User: What is the target, and where does the antibody Fv sit on it?
Target sequence: MHAPSEIRLTFNQDRPQSNEDDGSGLAVQEAKPILQAPPMYKVVLFNDDYTPMDFVVEVLETFFSLNRELATKIMLTVHTEGRAVCGLFTRDIAETKAMQVNQYARESQHPLLCEIEKDG
Starting Fv: VH: QVQLVQSGAEVKETGESLNISCKVSGNTFTVGFISWVRQMPGNGLEWMGRIHPKVSIQNYRPSFQGHVTISADKSTSTAYLQWRSLKASDTAMYYCARIPRLPDYGKPSSGGFDIWGQGTMVTVSS VL: EIVMTQSPLTLPVTPGAPASISCRSSQSLEVDEDLNLLDWYLQKPGQSPQLLIYLASNRFSGVPDRFSGSGSGTDFTLKISRVEAEDVGVYYCMQNLDDYDFGQGTRLEIK

Backbone model:
């Protein structure tokens, strides 16, 4: 025998409200769900001495939908600065993009490394 | 020499499915992406999306996402444009076009559409 | 989406005369110094489009030198120094900074 389960939902992520009306009945309180913008994540490529530059451009064009000129610029930044941000996404999308890039690189026998970093 | 050869003209009814093809002949290594471009009767050109034919990663124009599916078969060097349910407004000429692979670092190259298929006319009647 | 606006929409030209087609983008197409992500295409009657000019000013392989492209930022021009009968068709500019958007086309006609 199972007791009925009760589902509880709590959404309160609002700024603090003053509820200083001590039962006077003039306070107006509205309980709304609080929707925050999801945290954003940078997807970052790292330089290595073995991955061909044209492969890095292909990765950027393919997985980040970049035009050739911007992809080339980002590839050059990886080469000269050691790393570059490829895009900014919600966590789920950033994780997926990093996984796809790393999987494609390994399937292509390149050590190219892609990781995510929280923005902010 | 690369050529893009498209499947033949189609006459369909509203609600039917359709799959049209774009076969790459010649040196497929020179292909970076295949794009699909729509031209409605008497109108201009409209990019629909592109695909990397080896890894099958697409980038769609948002207005076409969910309406069409772009896919590729690397074993046959063929890209596809697919509808699950055609509308009368899908009546158009459809082109595939190549975005070339970057040939060498440091050389200028087009990031646009340098080779086009012959087109596939799709007619959808109600 | 970047709105690409061409003018004129129809361009009647006497054979041998020059022609000029304007293309304006709703935002700058310039990346880095001097790189503008704009192409020009020609669609001759009954044919597929063909690339004429890339990166605003570079003639594609096999394109006659009577075709030239210029401009930067939001304003671009395609010029034909001496129009020939084979130049008849519809000319499109296209931005490739953020996906791809074509202009509405300019139909060049011999009058």
């Amino acid at each position: 025998m199972h007791a009925p389960s009760e589902i509880r939902l709590t959404f309160n992520q609002d700024r603090p409200q003053s509820n200083e009306d001590d039962g006077s009945g003039l306070a107006v309180q509205e309980a709304k769900p609080i929707l925050q913008a999801p945290p954003m994540y940078k997807v970052v490529l790292f330089n290595d001495d073995y991955t061909p530059m044209d492969f890095v451009v292909e990765v950027l064009e393919t997985f980040f939908s970049l035009n050739r000129e911007l992809a080339t610029k980002i590839m050059l930044t990886v080469h000269t600065e050691g790393r570059a941000v490829c895009g900014l996404f919600t966590r789920d999308i950033a994780e997926t993009k990093a996984m796809q890039v790393n999987q494609y690189a390994r399937e292509s026998q390149h050590p190219l490394l892609c990781e995510i970093e929280k923005d902010g | 020499q690369v050529q893009l050869v498209q499947s033949g003209a189609e006459v369909k009814e509203t609600g039917e499915s359709l799959n049209i093809s774009c076969k790459v002949s010649g040196n497929t290594f020179t292909v970076g992406f295949i794009s699909w471009v729509r031209q409605m009767p008497g109108n201009g050109l409209e990019w629909m999306g592109r695909i990397h034919p080896k890894v099958s990663i697409q980038n769609y124009r948002p207005s076409f996402q969910g309406h069409v599916t772009i896919s590729a078969d690397k074993s046959t060097s063929t890209a596809y444009l697919q509808w699950r349910s055609l509308k009368a407004s899908d009546t158009a000429m459809y082109y595939c076009a190549r975005i070339p692979r970057l040939p060498d670092y440091g050389k200028p190259s087009s990031g646009g559409f340098d080779i086009w298929g012959q087109g596939t006319m799709v007619t959808v009647s109600s | 989406e970047i709105v690409m606006t061409q003018s004129p929409l129809t361009l009647p030209v006497t054979p041998g005369a020059p022609a000029s087609i304007s293309c304006r983008s709703s935002q700058s197409l310039e990346v880095d110094e001097d790189l503008n992500l704009l192409d020009w295409y020609l669609q001759k009657p009954g044919q597929s489009p063909q690339l004429l000019i890339y990166l605003a000013s570079n003639r594609f392989s096999g394109v006659p030198d009577r075709f030239s492209g210029s401009g930067s930022g939001t304003d671009f021009t395609l010029k034909i120094s001496r129009v020939e009968a084979e130049d008849v068709g519809v000319y499109y500019c296209m931005q490739n900074l953020d996906d791809y958007d074509f202009g509405q086309g300019t139909r060049l006609e011999i009058k």

Advisor: The target is ClpS, an adapter that delivers substrates to the bacterial ClpAP protease. The site is a largely helical surface, with acidic Asp54, Glu58 and Glu61 near Thr62 and Phe63, and a neighbouring stretch around Asn67, Arg68 and Glu69. Numbering is sequential along each chain; antibody residues carry VH or VL, and all others are the target's. Every structure and binding effect here is a model's prediction, not a measurement.

User: What does VH I57V do?

Advisor: The predicted effect is neutral, so the parent sequence stays. In CDR-H2, valine lies against Thr62 and Phe63 just as isoleucine does, suggesting that the extra carbon contributes little.

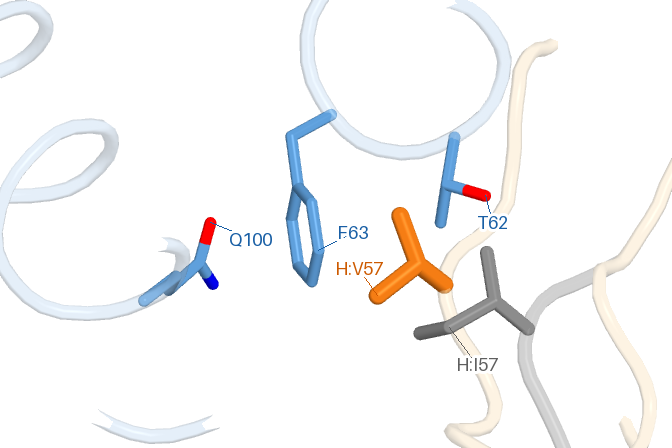
VH I57V beside target Thr62, Phe63 and Gln100, with the old side chain gray, the new one orange and target residues blue. Each close-up shows one of several predicted models, with close polar atoms joined by dashes; the description keeps to bonds found in a majority of the models.

User: And VH P100L + VL L37T?

Advisor: A large predicted loss. In the parent sequence, the backbone of VH Pro100 in CDR-H3 hydrogen-bonds to Arg68, while VL Leu37 in CDR-L1 rests on Asn67 and Glu69. The mutant cannot be placed reliably. A loosened loop or reduced packing could be responsible.

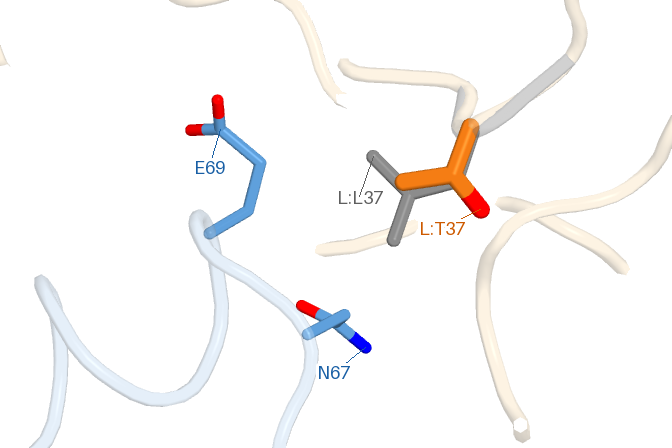
VL L37T laid onto the parent's pose, with target Asn67 and Glu69.

User: What about VH V55I + I57V + S110K?

Advisor: This mutant underperforms badly in silico, with no dependable pose. VH Val55 normally touches Tyr104, and the backbone of VH Ser110 bonds to Arg68. Since VH I57V is neutral alone, suspicion falls on the other edits or the combination.

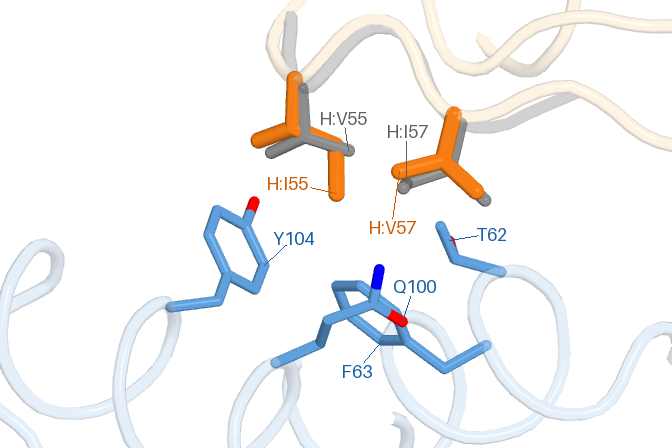
VH V55I and I57V laid onto the parent's pose, with target Thr62, Phe63, Gln100 and Tyr104.

User: How does VH F33I + L102F + VL L97D fare?

Advisor: The predicted effect is strongly negative. In the parent sequence, VH Phe33 in CDR-H1 covers Glu61 and Thr62, VH Leu102 nestles among Asp54, Val57 and Arg68, and the backbone of VL Leu97 in CDR-L3 bonds to Asn67. The mutant's pose is too uncertain to show which change matters.

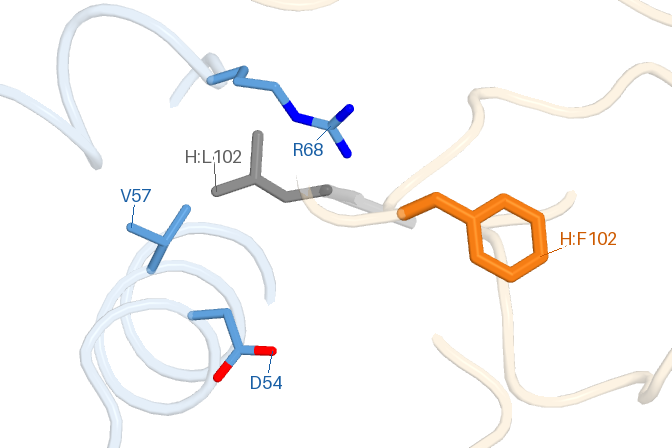
VH L102F laid onto the parent's pose, with target Asp54, Val57 and Arg68.

User: And VH Y105F + S110D + VL L35Q?

Advisor: It underperforms in silico. The pose shifts, and none of the new residues keeps a stable contact. VH Tyr105's packing on Met53, Met75 and Leu76 goes, as do VH Ser110's bond to Arg68 and VL Leu35's faint touch on Glu69. VL Asp32 also loses its salt bridge to Lys73. These losses seem to outweigh new CDR-H2 contacts.

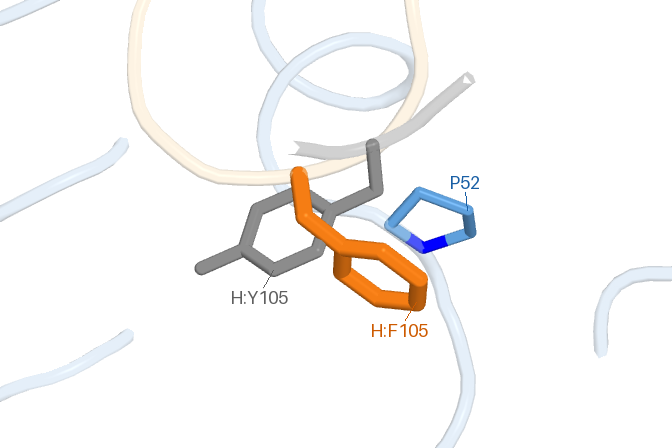
VH Y105F near target Pro52, with the old binder laid onto the new pose.

User: What happens with VH I57L + I99V + L102M?

Advisor: A predicted loss. All three keep their partners: VH Leu57 meets Thr62 and Phe63, VH Val99 grazes Arg68, and VH Met102 meets Asp54, Val57 and Arg68. VH Asn59 leaves Ser65 while VH Val55 reaches Phe63. The contacts offer no clear explanation.

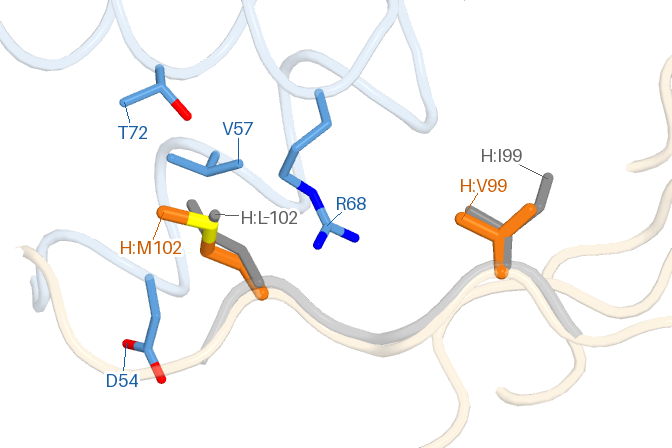
VH L102M and I99V with target Asp54, Val57, Arg68 and Thr72, the old binder laid onto the new pose.

User: And VH H52S + V55E + VL L97H?

Advisor: The predicted effect is negative. VH Ser52 lacks histidine's hydrogen bond to Glu58 and only brushes Thr62. VH Glu55 still touches Tyr104 but brings negative charge close to Glu58, probably an unfavorable pairing. As the pose shifts, VL His97 lies on Leu70 instead of bonding to Asn67.

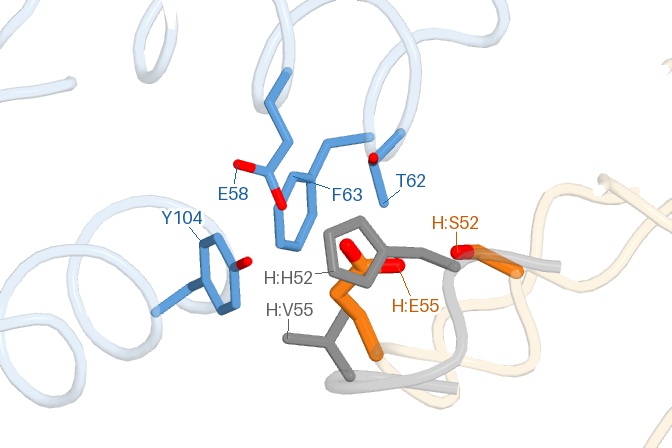
VH V55E and H52S with target Glu58, Thr62, Phe63 and Tyr104.

User: What about VH F33R + H52Y + L102I?

Advisor: It underperforms by a wide margin in silico, and no trustworthy pose emerges. The edits alter residues that contact Glu58, Glu61, Thr62 and the Asp54 patch together. Arginine might seem suited to this acidic surface, but the combination hides its individual effect.

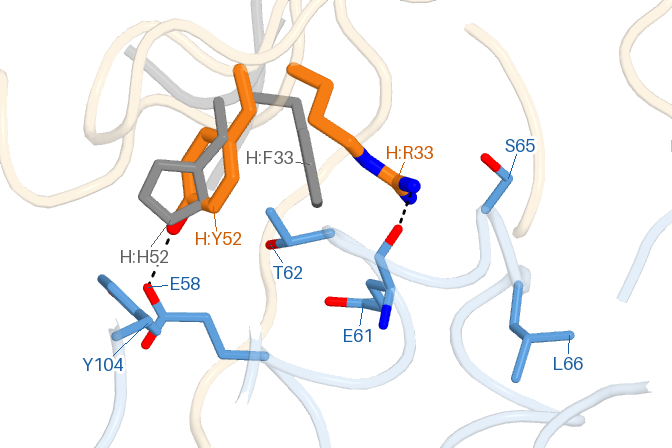
VH H52Y and F33R with target Glu58, Glu61, Thr62, Ser65, Leu66 and Tyr104.

User: What does VH S110K do alone?

Advisor: It gives a predicted loss, though smaller than in the earlier triple mutant. The backbone bond to Arg68 dwindles to a glancing contact, and VL Leu37 leaves Asn67. New bonds to Glu69 and Asn67 apparently fail to compensate. Serine may better support the local loop shape.

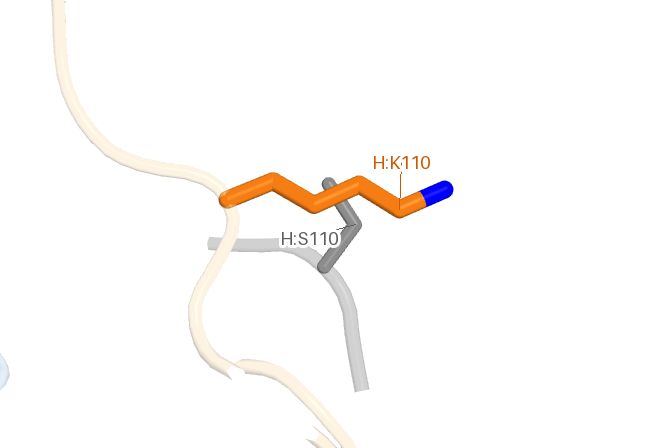
VH S110K, with no target residue close enough to draw.

User: And VH D104F + VL L97A + Y100F?

Advisor: This mutant outperforms in silico and becomes the parent sequence. VH Phe104 packs against Met53, where aspartate had no lasting contact. VL Ala97 trades the Asn67 bond for backbone-to-backbone bonds with Arg68 and Glu69, perhaps because a smaller side chain allows a closer approach. VL position 100 makes no steady contact either way. The pose shifts, giving VH Arg50 a salt bridge to Glu61. No single edit can take the credit.

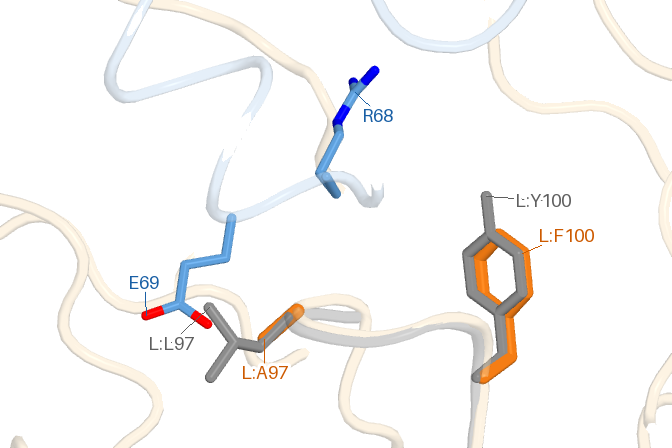
VL L97A and Y100F with target Arg68 and Glu69, the old binder laid onto the new pose.

User: What about VH H52N?

Advisor: The predicted effect is positive, and the edit is carried forward. Histidine hydrogen-bonds to Glu58 and Tyr104; asparagine bonds to Thr62 and Tyr104, while VH Phe33 gains packing on Glu58. A compact amide that both donates and accepts hydrogen bonds plausibly fits this polar spot better.

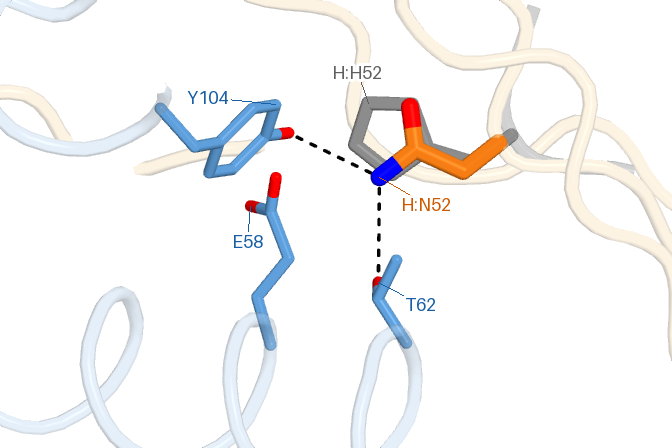
VH H52N with target Glu58, Thr62 and Tyr104.

User: And VH S110E + VL D99N?

Advisor: A large predicted loss, with a different pose. VH Glu110 loses serine's backbone bond to Arg68, and VL position 99 moves from skimming Asn67 to skimming Ser65. Either edit could contribute, but lysine, aspartate and glutamate at VH 110 all accompany loss of that bond, so charge sign alone seems a poor explanation.

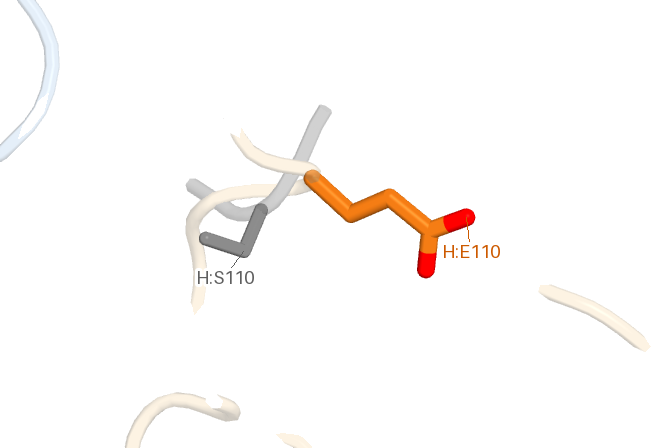
VH S110E, the old binder laid onto the new pose, with no target residue close enough to draw.

User: How about VH Y105S + VL D32L?

Advisor: The predicted effect is sharply negative. VH Ser105 loses tyrosine's light touch on Asp49, and VL Leu32 sits on Leu70 and Lys73, whereas aspartate sat on Leu76. The shifted pose breaks VH Arg50's salt bridge to Glu61 and VH Asn52's bond to Tyr104, which may cost more than new bonds to Glu58 return.

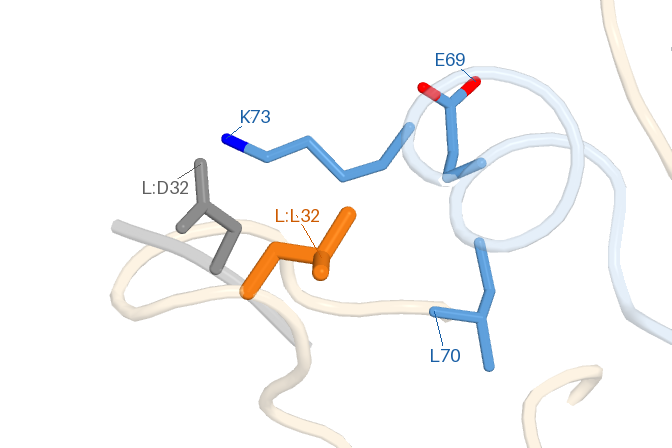
VL D32L with target Glu69, Leu70 and Lys73, the old binder laid onto the new pose.

User: And VH R101T + Y105F?

Advisor: A predicted gain, making this the parent sequence. VH Thr101 gives up arginine's salt bridge to Glu58 and bond to Ser108, but hydrogen-bonds to Glu58 and packs on Asp54, Phe55 and Glu58. VH Phe105 settles on Tyr50, Thr51 and Pro52, and VH Asn52 adds a bond to Glu58. Close fit may matter more here than charge. VH Y105F also appears in an earlier underperforming mutant, so its value may depend on context.

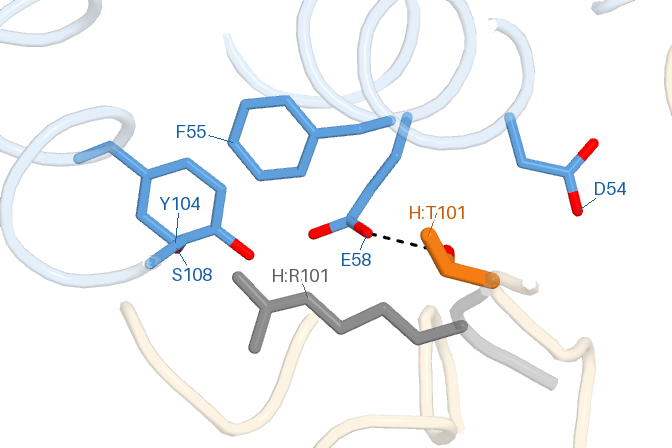
VH R101T with target Asp54, Phe55, Glu58, Tyr104 and Ser108.

User: What does VH T101P + S109T do?

Advisor: It underperforms in silico, and the parent sequence stays. VH Pro101, lacking a hydroxyl, loses threonine's Glu58 bond along with its packing. VH Thr109 only grazes Asp54, which serine held by backbone and side-chain hydrogen bonds. Both losses plausibly contribute.

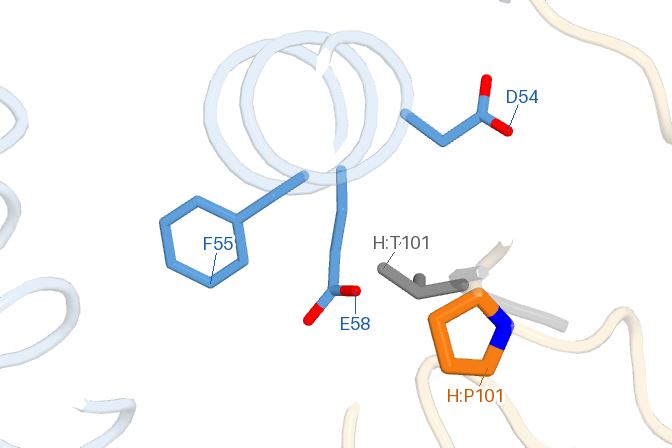
VH T101P with target Asp54, Phe55 and Glu58.

User: Which design comes out best overall?

Advisor: The one carrying VH H52N + R101T + D104F + Y105F and VL L97A + Y100F. It far outperforms the start in silico, with a confidently modelled interface.
Final Fv: VH: QVQLVQSGAEVKETGESLNISCKVSGNTFTVGFISWVRQMPGNGLEWMGRINPKVSIQNYRPSFQGHVTISADKSTSTAYLQWRSLKASDTAMYYCARIPTLPFFGKPSSGGFDIWGQGTMVTVSS VL: EIVMTQSPLTLPVTPGAPASISCRSSQSLEVDEDLNLLDWYLQKPGQSPQLLIYLASNRFSGVPDRFSGSGSGTDFTLKISRVEAEDVGVYYCMQNADDFDFGQGTRLEIK

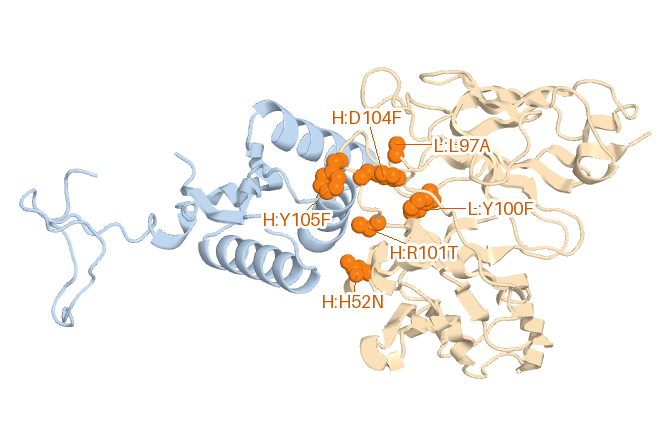
The final complex, with the target pale blue, the binder pale orange and side chains that differ from the start as orange spheres.

User: So what does this target want from a binder?

Advisor: The predictions favor compact hydrogen-bonding residues at the acidic helix: VH Asn52 for Glu58, Thr62 and Tyr104, VH Thr101 for Glu58, and VH Ser109 for Asp54. Positive VH Arg50 and Lys54 pair with Glu61 and Glu58.

Around these, they favor nonpolar packing: VH Phe33 on Glu58 and Glu61, VH Val55 and Ile57 around Phe63, and VH Phe105 on Tyr50 through Pro52. Small VL Ala97 offers its backbone to Arg68 and Glu69.

They disfavor lysine at VH 110. With less certainty, because the edits come in groups, they also argue against acids there or at VH 55 beside Glu58, proline at VH 101, and replacing VH Phe33 or Leu102.